Mutating a nanobody against a DUF3140 protein

The target was a DUF3140 domain-containing protein from Micromonosporaceae.

Target sequence: MARTTTEVDVLWQEFHTMVNMTSAQLRDWLAANPTVRGQEAPGVAREEPEGDLESMGWRVVSILGKRKTDLTTDDKQLMELVIGILQDRLANRPQAGQPADDDWRREVMLLGHDPLRAS

Starting nanobody, numbered sequentially rather than by an antibody scheme: QVQLVESGGGLVQAGGSLTLSCVASGRINRYFTMGWFRQAPGKEREFVAAIQWRDGSTNYADSVKGRFTISRDDAKNTVYLQMNSLKPEETAVYYCAAGYVLPGDLRLSNFEYWGQGTQVTVSS

The two are predicted to dock like this:
Amino acid sequence: MARTTTEVDVLWQEFHTMVNMTSAQLRDWLAANPTVRGQEAPGVAREEPEGDLESMGWRVVSILGKRKTDLTTDDKQLMELVIGILQDRLANRPQAGQPADDDWRREVMLLGHDPLRAS
Amino acid sequence: QVQLVESGGGLVQAGGSLTLSCVASGRINRYFTMGWFRQAPGKEREFVAAIQWRDGSTNYADSVKGRFTISRDDAKNTVYLQMNSLKPEETAVYYCAAGYVLPGDLRLSNFEYWGQGTQVTVSS
């Protein structure tokens, strides 16, 4: 089902509210902070679900470089997923200074949200 | 966090009908997917049905298509599973599940939030 022009405008605005990094900023950050997959602890099987946050982050870089009119259906579905995840994570931030907060910060950065920027 | 509470399970005769409910509490947003999985004794938990909060679109396991209907009530943050023409093989614990899940990837591992389950027993 194709989205209307108004629905795409709202989605675009919501996306750029949640994703506060530029394409270049996110690209540079992802390149500097890769997931260490080849160094997993022995004896721990890691199953990677589709939609891995890092993989999603690289797709966000691509979307940020597009015109709104060039968004594919797959792009729009990913934008909705990213918005949903970011809204959930921002609503449920762990206590500052705890190890879980470090994990939280990485998760939101992977999707293009830098919590140190003014929101 | 989001909490999911199921209700409506019970004993029903084969060919009968039952409606399950799941109420979500906590902070949810419109991009939520809610759905149902089930687990029979000694078997893996399997997908039954899902509904997307944004647009109400639905997905069903092939084994239940035409007999089960998932629906929602936005005002109550509730999803319903209407189960008709129930078979004894559908005896299981039914779990409400939710998360931010792509429509093409409704695997169990992609759902972050889970209810405690409600027993459905279909007698022959």

All structures and effects here came from comparing computed models, and none was measured.

With Y31F+R54Y, the binder was predicted to grip the target far worse than the starting design, which served as the baseline. Binder Y31 in CDR1 had hydrogen-bonded to target E14 and rested against target E80, I83 and G84. Binder R54 in CDR2 had formed a salt bridge with target E80, despite lying near the like-charged target R3. The mutant could not be placed reliably on the target. Losing both a hydroxyl and a positive charge probably left the two glutamates without their partners.

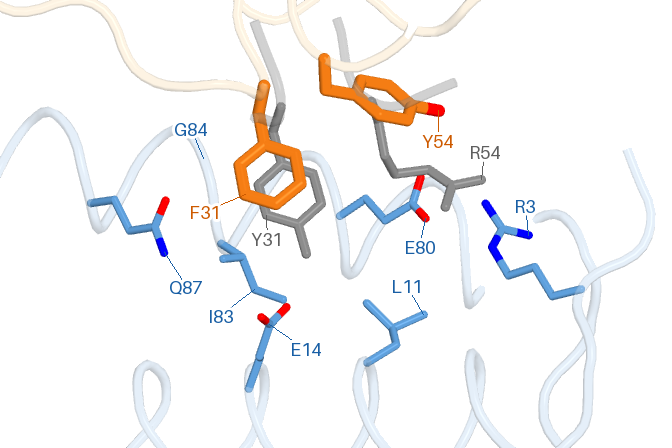
Y31F+R54Y near target R3, E14, E80, I83 and G84, with old side chains in gray, new ones in orange and target residues in blue. The close-ups each come from a single predicted structure, whose polar contacts are dashed; a bond that most other predictions lack is treated as absent in the text.

For predicted binding, Y100R+D105S was strongly detrimental. Both positions lie in the binder's CDR3, where Y100 had lain across target helix residues G84, I85 and D88, while D105 had no lasting contact. No dependable complex emerged. Glycine leaves a helix surface open to a broad ring, and a flexible, charged arginine may have covered that patch poorly, though its effect was not isolated.

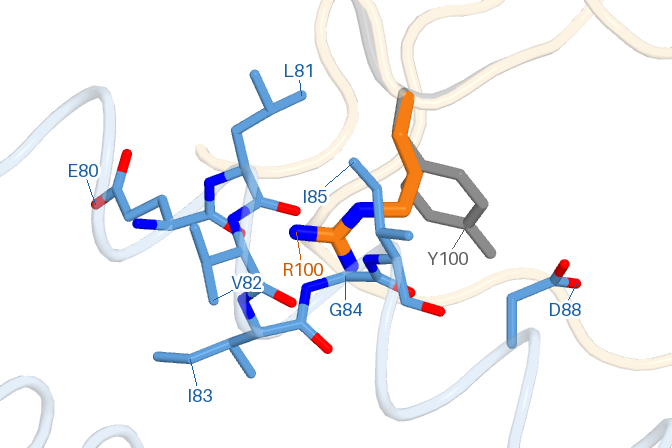
Y100R laid onto the baseline pose, beside target L81, G84, I85 and D88.

The N29S+D105Y mutant was expected to bind far worse than the baseline. Binder N29 in CDR1 had hydrogen-bonded to the backbone of target G84 and leaned against target Q87. The mutant's placement was uncertain, so its contacts could not be read. Serine may have been too short to reach that backbone, and a bulky tyrosine could also have disturbed CDR3.

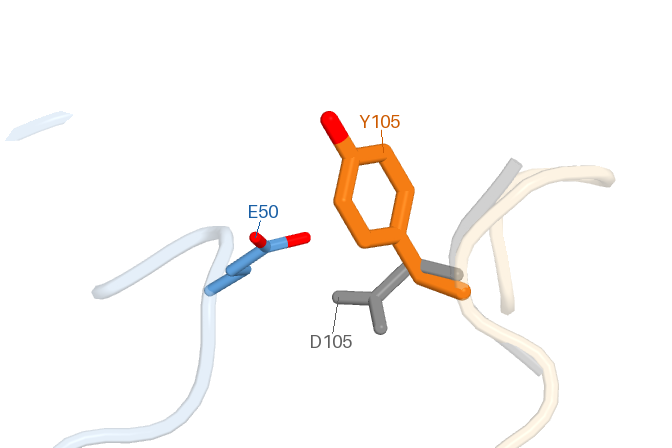
D105Y superimposed on the baseline pose, with target E50.

The computed change in binding for R54K+N110D was negligible, and the baseline stayed. Binder K54 kept the salt bridge and packing with target E80, while binder position 110 in CDR3 made no persistent contact before or after. This suggested that a positive charge on a long side chain mattered more at binder position 54 than the particular shape of arginine.

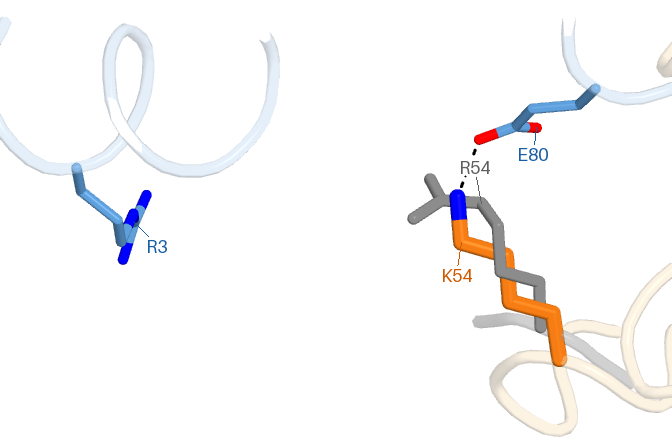
R54K with target R3 and E80.

For N29S+V101F+E112H, predicted affinity fell far below the baseline. Besides shortening binder N29, this mutant enlarged binder V101, which had only grazed target L81, and removed the negative charge of binder E112. That CDR3 glutamate had paired with target R89 while sitting near the like-charged target D88. No reliable binding arrangement was found, and the loss could not be assigned to any one mutation.

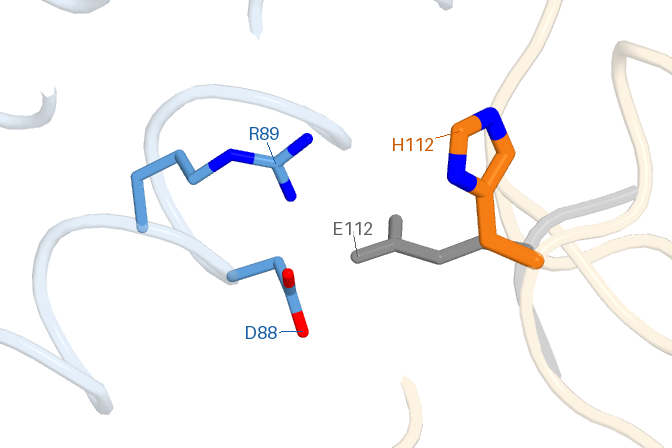
E112H laid onto the baseline pose, beside target D88 and R89.

With N29S+S109D+E112G, the modelled grip was far weaker. The binder gave up the side chains that had bonded to the target G84 backbone and paired with target R89, whereas binder S109 in CDR3 had no stable contact to lose. The mutant had no trustworthy position on the target. The missing polar interactions, or a CDR3 loosened by glycine, might have been responsible.

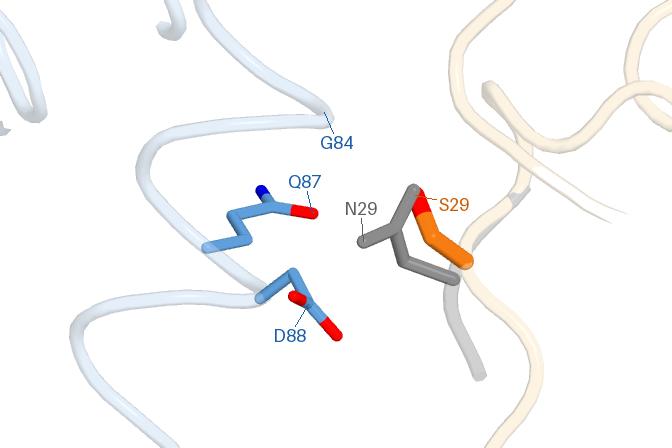
N29S superimposed on the baseline pose, with target G84, Q87 and D88.

Y31F+L102Q+D105N was detrimental to predicted binding. Binder F31 still lay against target E80, I83 and G84, but lost both the hydrogen bond and the packing with target E14. In CDR3, binder L102 had touched target Q77 and L81, and glutamine retained only the latter. Binder position 105 still made no steady contact. The ring at binder position 31 thus seemed sufficient for packing on the helix, with the hydroxyl needed to engage target E14, although the glutamine may have shared the blame.

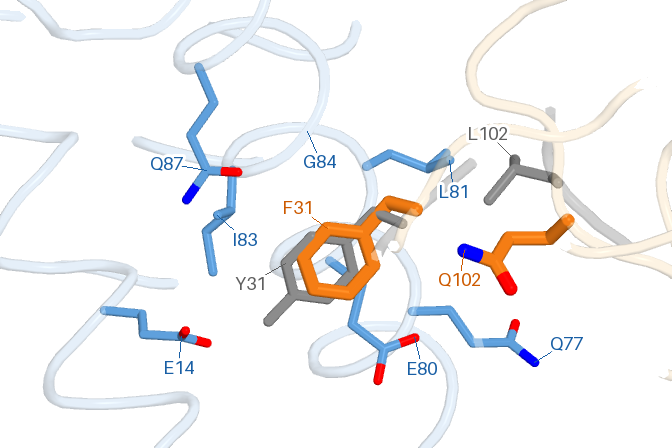
Y31F+L102Q with target E14, Q77, E80, L81, I83 and G84.

The R27Y+Y100M+S109V mutant was predicted to bind worse. In CDR1, binder Y27 kept arginine's contact with target A91, added packing against target Q87 and D88, and hydrogen-bonded to that glutamine. Binder M100 covered the same residues as the tyrosine and also reached target L81. Binder V109 brushed target P49, and binder Y113 in CDR3 gained packing against target D88. These added contacts did not explain the decline. A flexible methionine may have fitted the helix less well than a rigid ring, but in any case touching more residues did not make a better design.

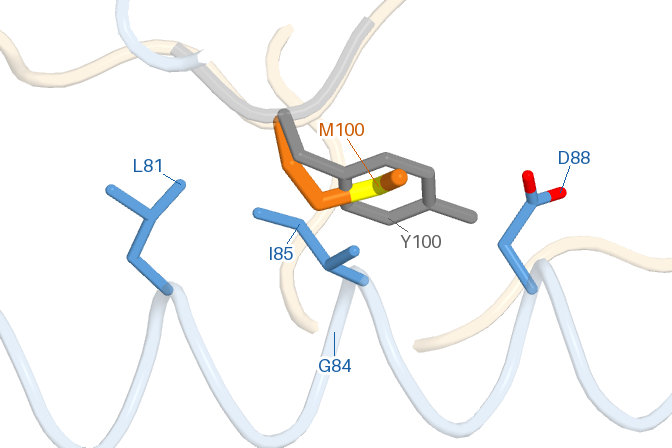
Y100M with target L81, G84, I85 and D88.

N29S+R54I brought a decrease in computed binding. Binder S29 hydrogen-bonded to target Q87 instead of the target G84 backbone, and binder I54 scarcely reached target E80, with no charge to form a salt bridge. Either change could have been costly. Every mutant carrying N29S had fared worse than the baseline, which pointed to a preference for asparagine, though the mutation was never tested alone.

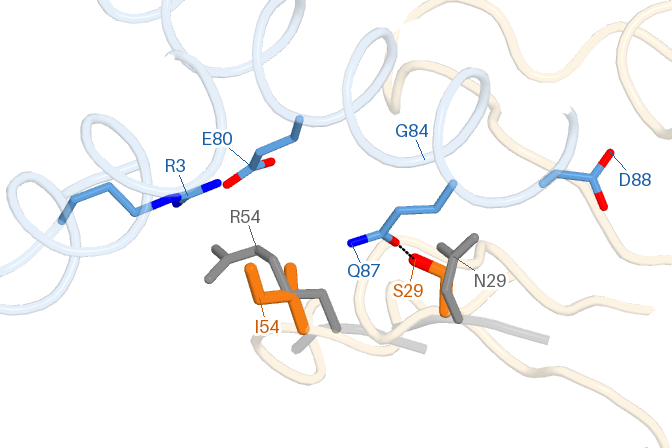
N29S+R54I with target R3, E80, G84, Q87 and D88.

For L102A+N110R, predicted affinity rose, and this mutant became the baseline. Binder A102 gave up leucine's packing against target Q77 and L81, keeping only a glancing touch on the latter. Binder R110 just reached target D52, where asparagine had made no regular contact. Such faint contacts did not account for the gain. One possibility was that a long, positive side chain suited the acidic target loop running from E47 to D52, but the two mutations were not separated.

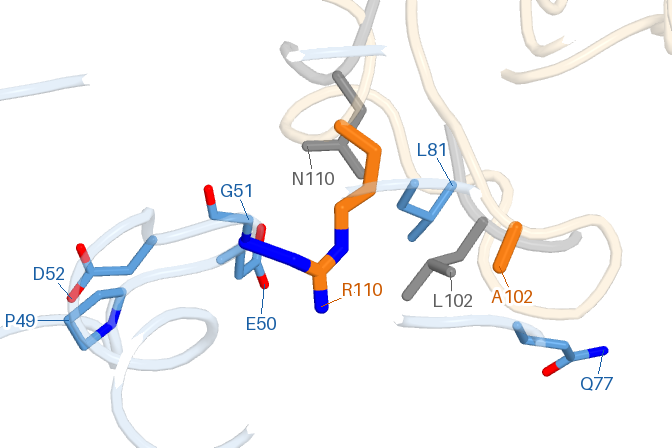
L102A+N110R with target P49, E50, G51, D52, Q77 and L81.

With Y100H+A102G+Y113L, the binder was expected to hold the target far less well than the new baseline. In that baseline, binder Y100 and Y113 both hydrogen-bonded to target D88, and Y100 also covered target G84 and I85. The mutant gave no convincing complex. Leucine has no side-chain hydrogen-bond donor and histidine has a shorter reach than tyrosine, so the hold on target D88 plausibly suffered. Glycine also removed the binder methyl group near target L81 and may have made CDR3 floppier.

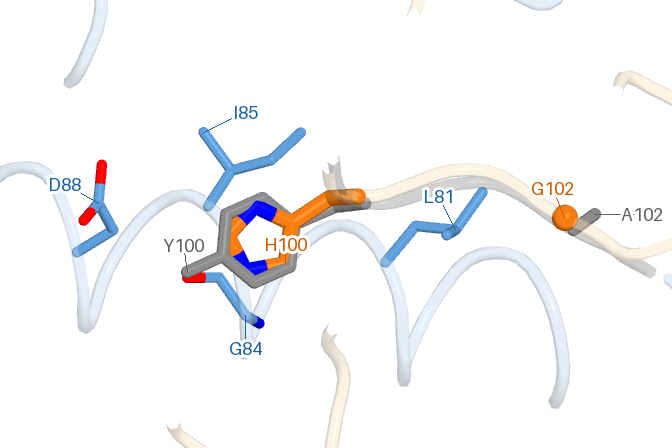
Y100H+A102G with target L81, G84, I85 and D88.

For modelled binding, F32L+Q52I+E112K was beneficial, and these mutations joined L102A+N110R in the baseline. Binder positions 32 in CDR1 and 52 in CDR2 had no consistent target contact before or after. Binder K112 lost glutamate's salt bridge and now placed a like charge near target R89, yet it settled against target P49 and E50. Binder Y31 also gained packing against target E14 relative to the previous baseline. Engaging the acidic loop may have outweighed the lost bridge, although indirect effects of the other two mutations could not be excluded.

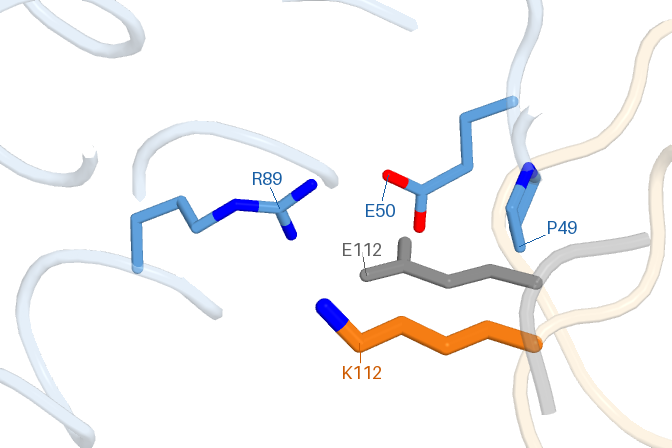
E112K with target P49, E50 and R89.

The D55Y+A102T+F111N mutant was predicted to bind far worse than this baseline. All three binder residues had made only light contact: D55 in CDR2 with target M1, A102 with target Q77 and L81, and F111 in CDR3 with target P49. The mutant could not be positioned with confidence, and those contacts offered little explanation. Binder F111 might have supported the shape of CDR3 in a way that a small, polar asparagine could not.

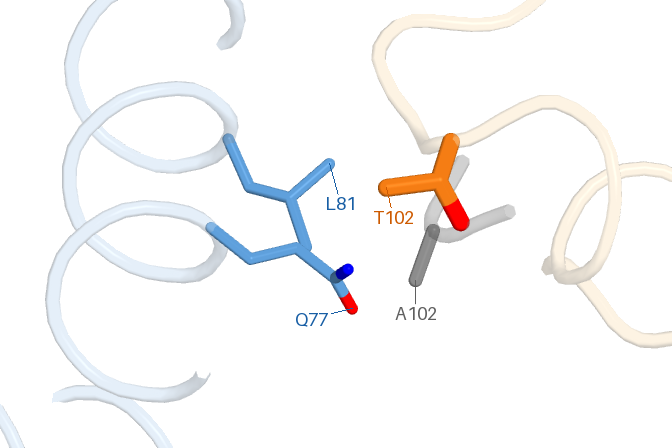
A102T laid onto the baseline pose, beside target Q77 and L81.

The computed change for N29D+Y100A was a large decrease in binding. Binder Y100 by now spanned target E50 in the loop as well as G84, I85 and D88 in the helix, a surface much too wide for alanine. Aspartate lacked the amide donor that binder N29 had presumably offered to the target G84 backbone, and it added a negative charge near an acidic surface. No reliable complex was obtained, so both explanations remained inferences.

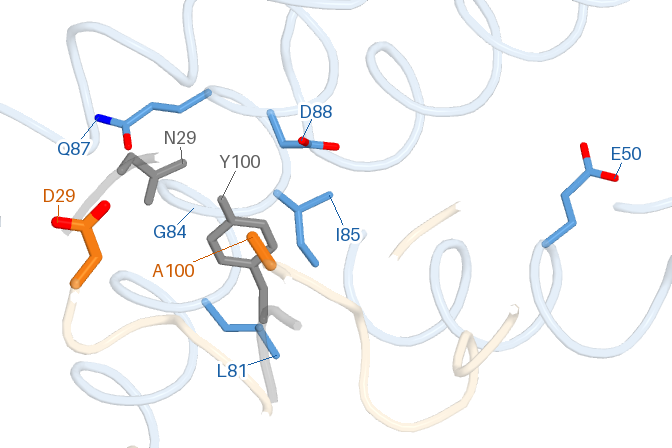
N29D+Y100A with target E50, G84, I85, Q87 and D88.

For Y31F+R54S+Y100F, expected affinity dropped steeply from the baseline. Both binder rings survived, but the mutant lacked the hydroxyl that had bonded to target E14, the charge that had paired with target E80, and the hydroxyl of binder Y100. Its placement on the target was unresolved. Aromatic packing apparently could not make up for the combined loss of these polar groups.

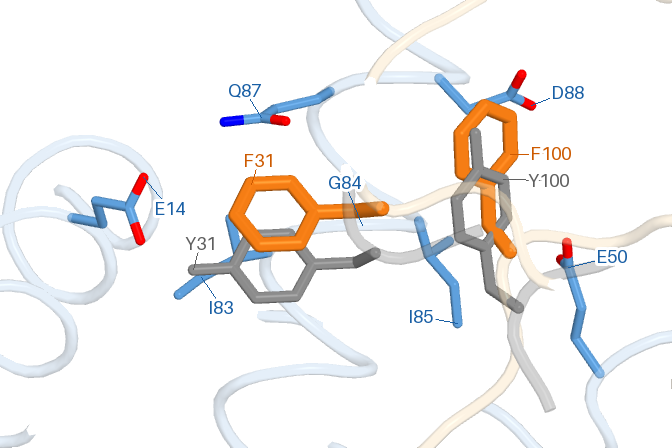
Y31F+Y100F superimposed on the baseline pose, with target E14, E50, I83, G84, I85 and D88.

With R110G+Y113H, the predicted grip was far poorer. In the baseline, binder R110 lay against target E50 and G51 and made a backbone-to-backbone hydrogen bond with that glutamate. Glycine only skimmed those residues and lost the bond, suggesting that the arginine side chain had helped hold its own backbone in place. Binder H113 likewise lost tyrosine's hydrogen bond and hardly met target D88. Contacts with the loop and the helix weakened together, so neither mutation could be singled out.

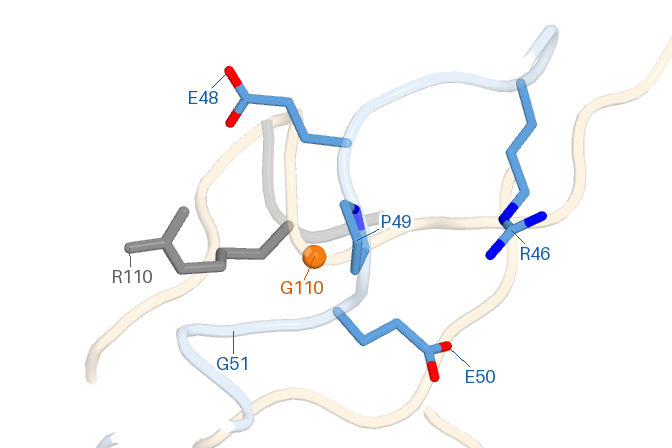
R110G with target R46, E48, P49, E50 and G51.

The best design overall carried F32L+Q52I+L102A+N110R+E112K. It was predicted to bind far better than the starting nanobody, with moderate confidence in the modelled interface.

Final sequence: QVQLVESGGGLVQAGGSLTLSCVASGRINRYLTMGWFRQAPGKEREFVAAIIWRDGSTNYADSVKGRFTISRDDAKNTVYLQMNSLKPEETAVYYCAAGYVAPGDLRLSRFKYWGQGTQVTVSS

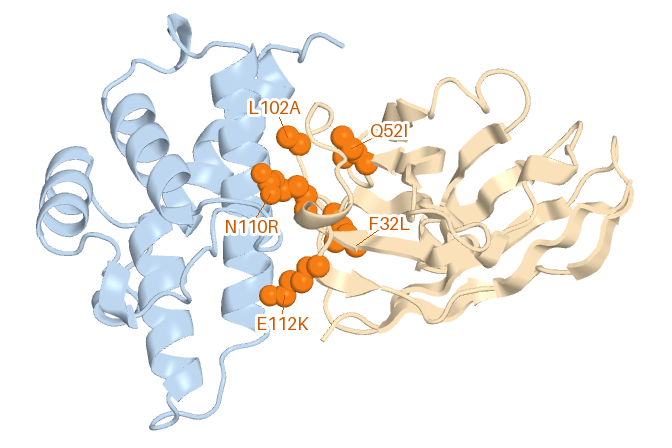
The final complex, with the target in pale blue, the binder in pale orange and the side chains that differ from the start as orange spheres.

Taken together, the predictions favored a binder that covered the target helix around G84 with rings and polar partners. That meant tyrosine at binder position 31 to pack on the helix and reach target E14, asparagine at 29 for the target G84 backbone, tyrosine at 100 to span helix and loop, and tyrosine at 113 to bond with target D88. Binder position 54 suited a long positive side chain, arginine or lysine, facing target E80. In the final model, binder R30 also formed a salt bridge with target E14, while binder R27 and Q1 rested on target A91 and N92, respectively.

The predictions also favored long, positive side chains at binder positions 110 and 112, directed toward the acidic loop around target E50, and they accommodated a small alanine at 102. They disfavored combinations that removed the interface tyrosines or their hydroxyls, replaced binder N29, neutralized binder position 54 or introduced glycine into CDR3. Because every mutant combined several mutations, these preferences were inferred from patterns and were not established for any position alone.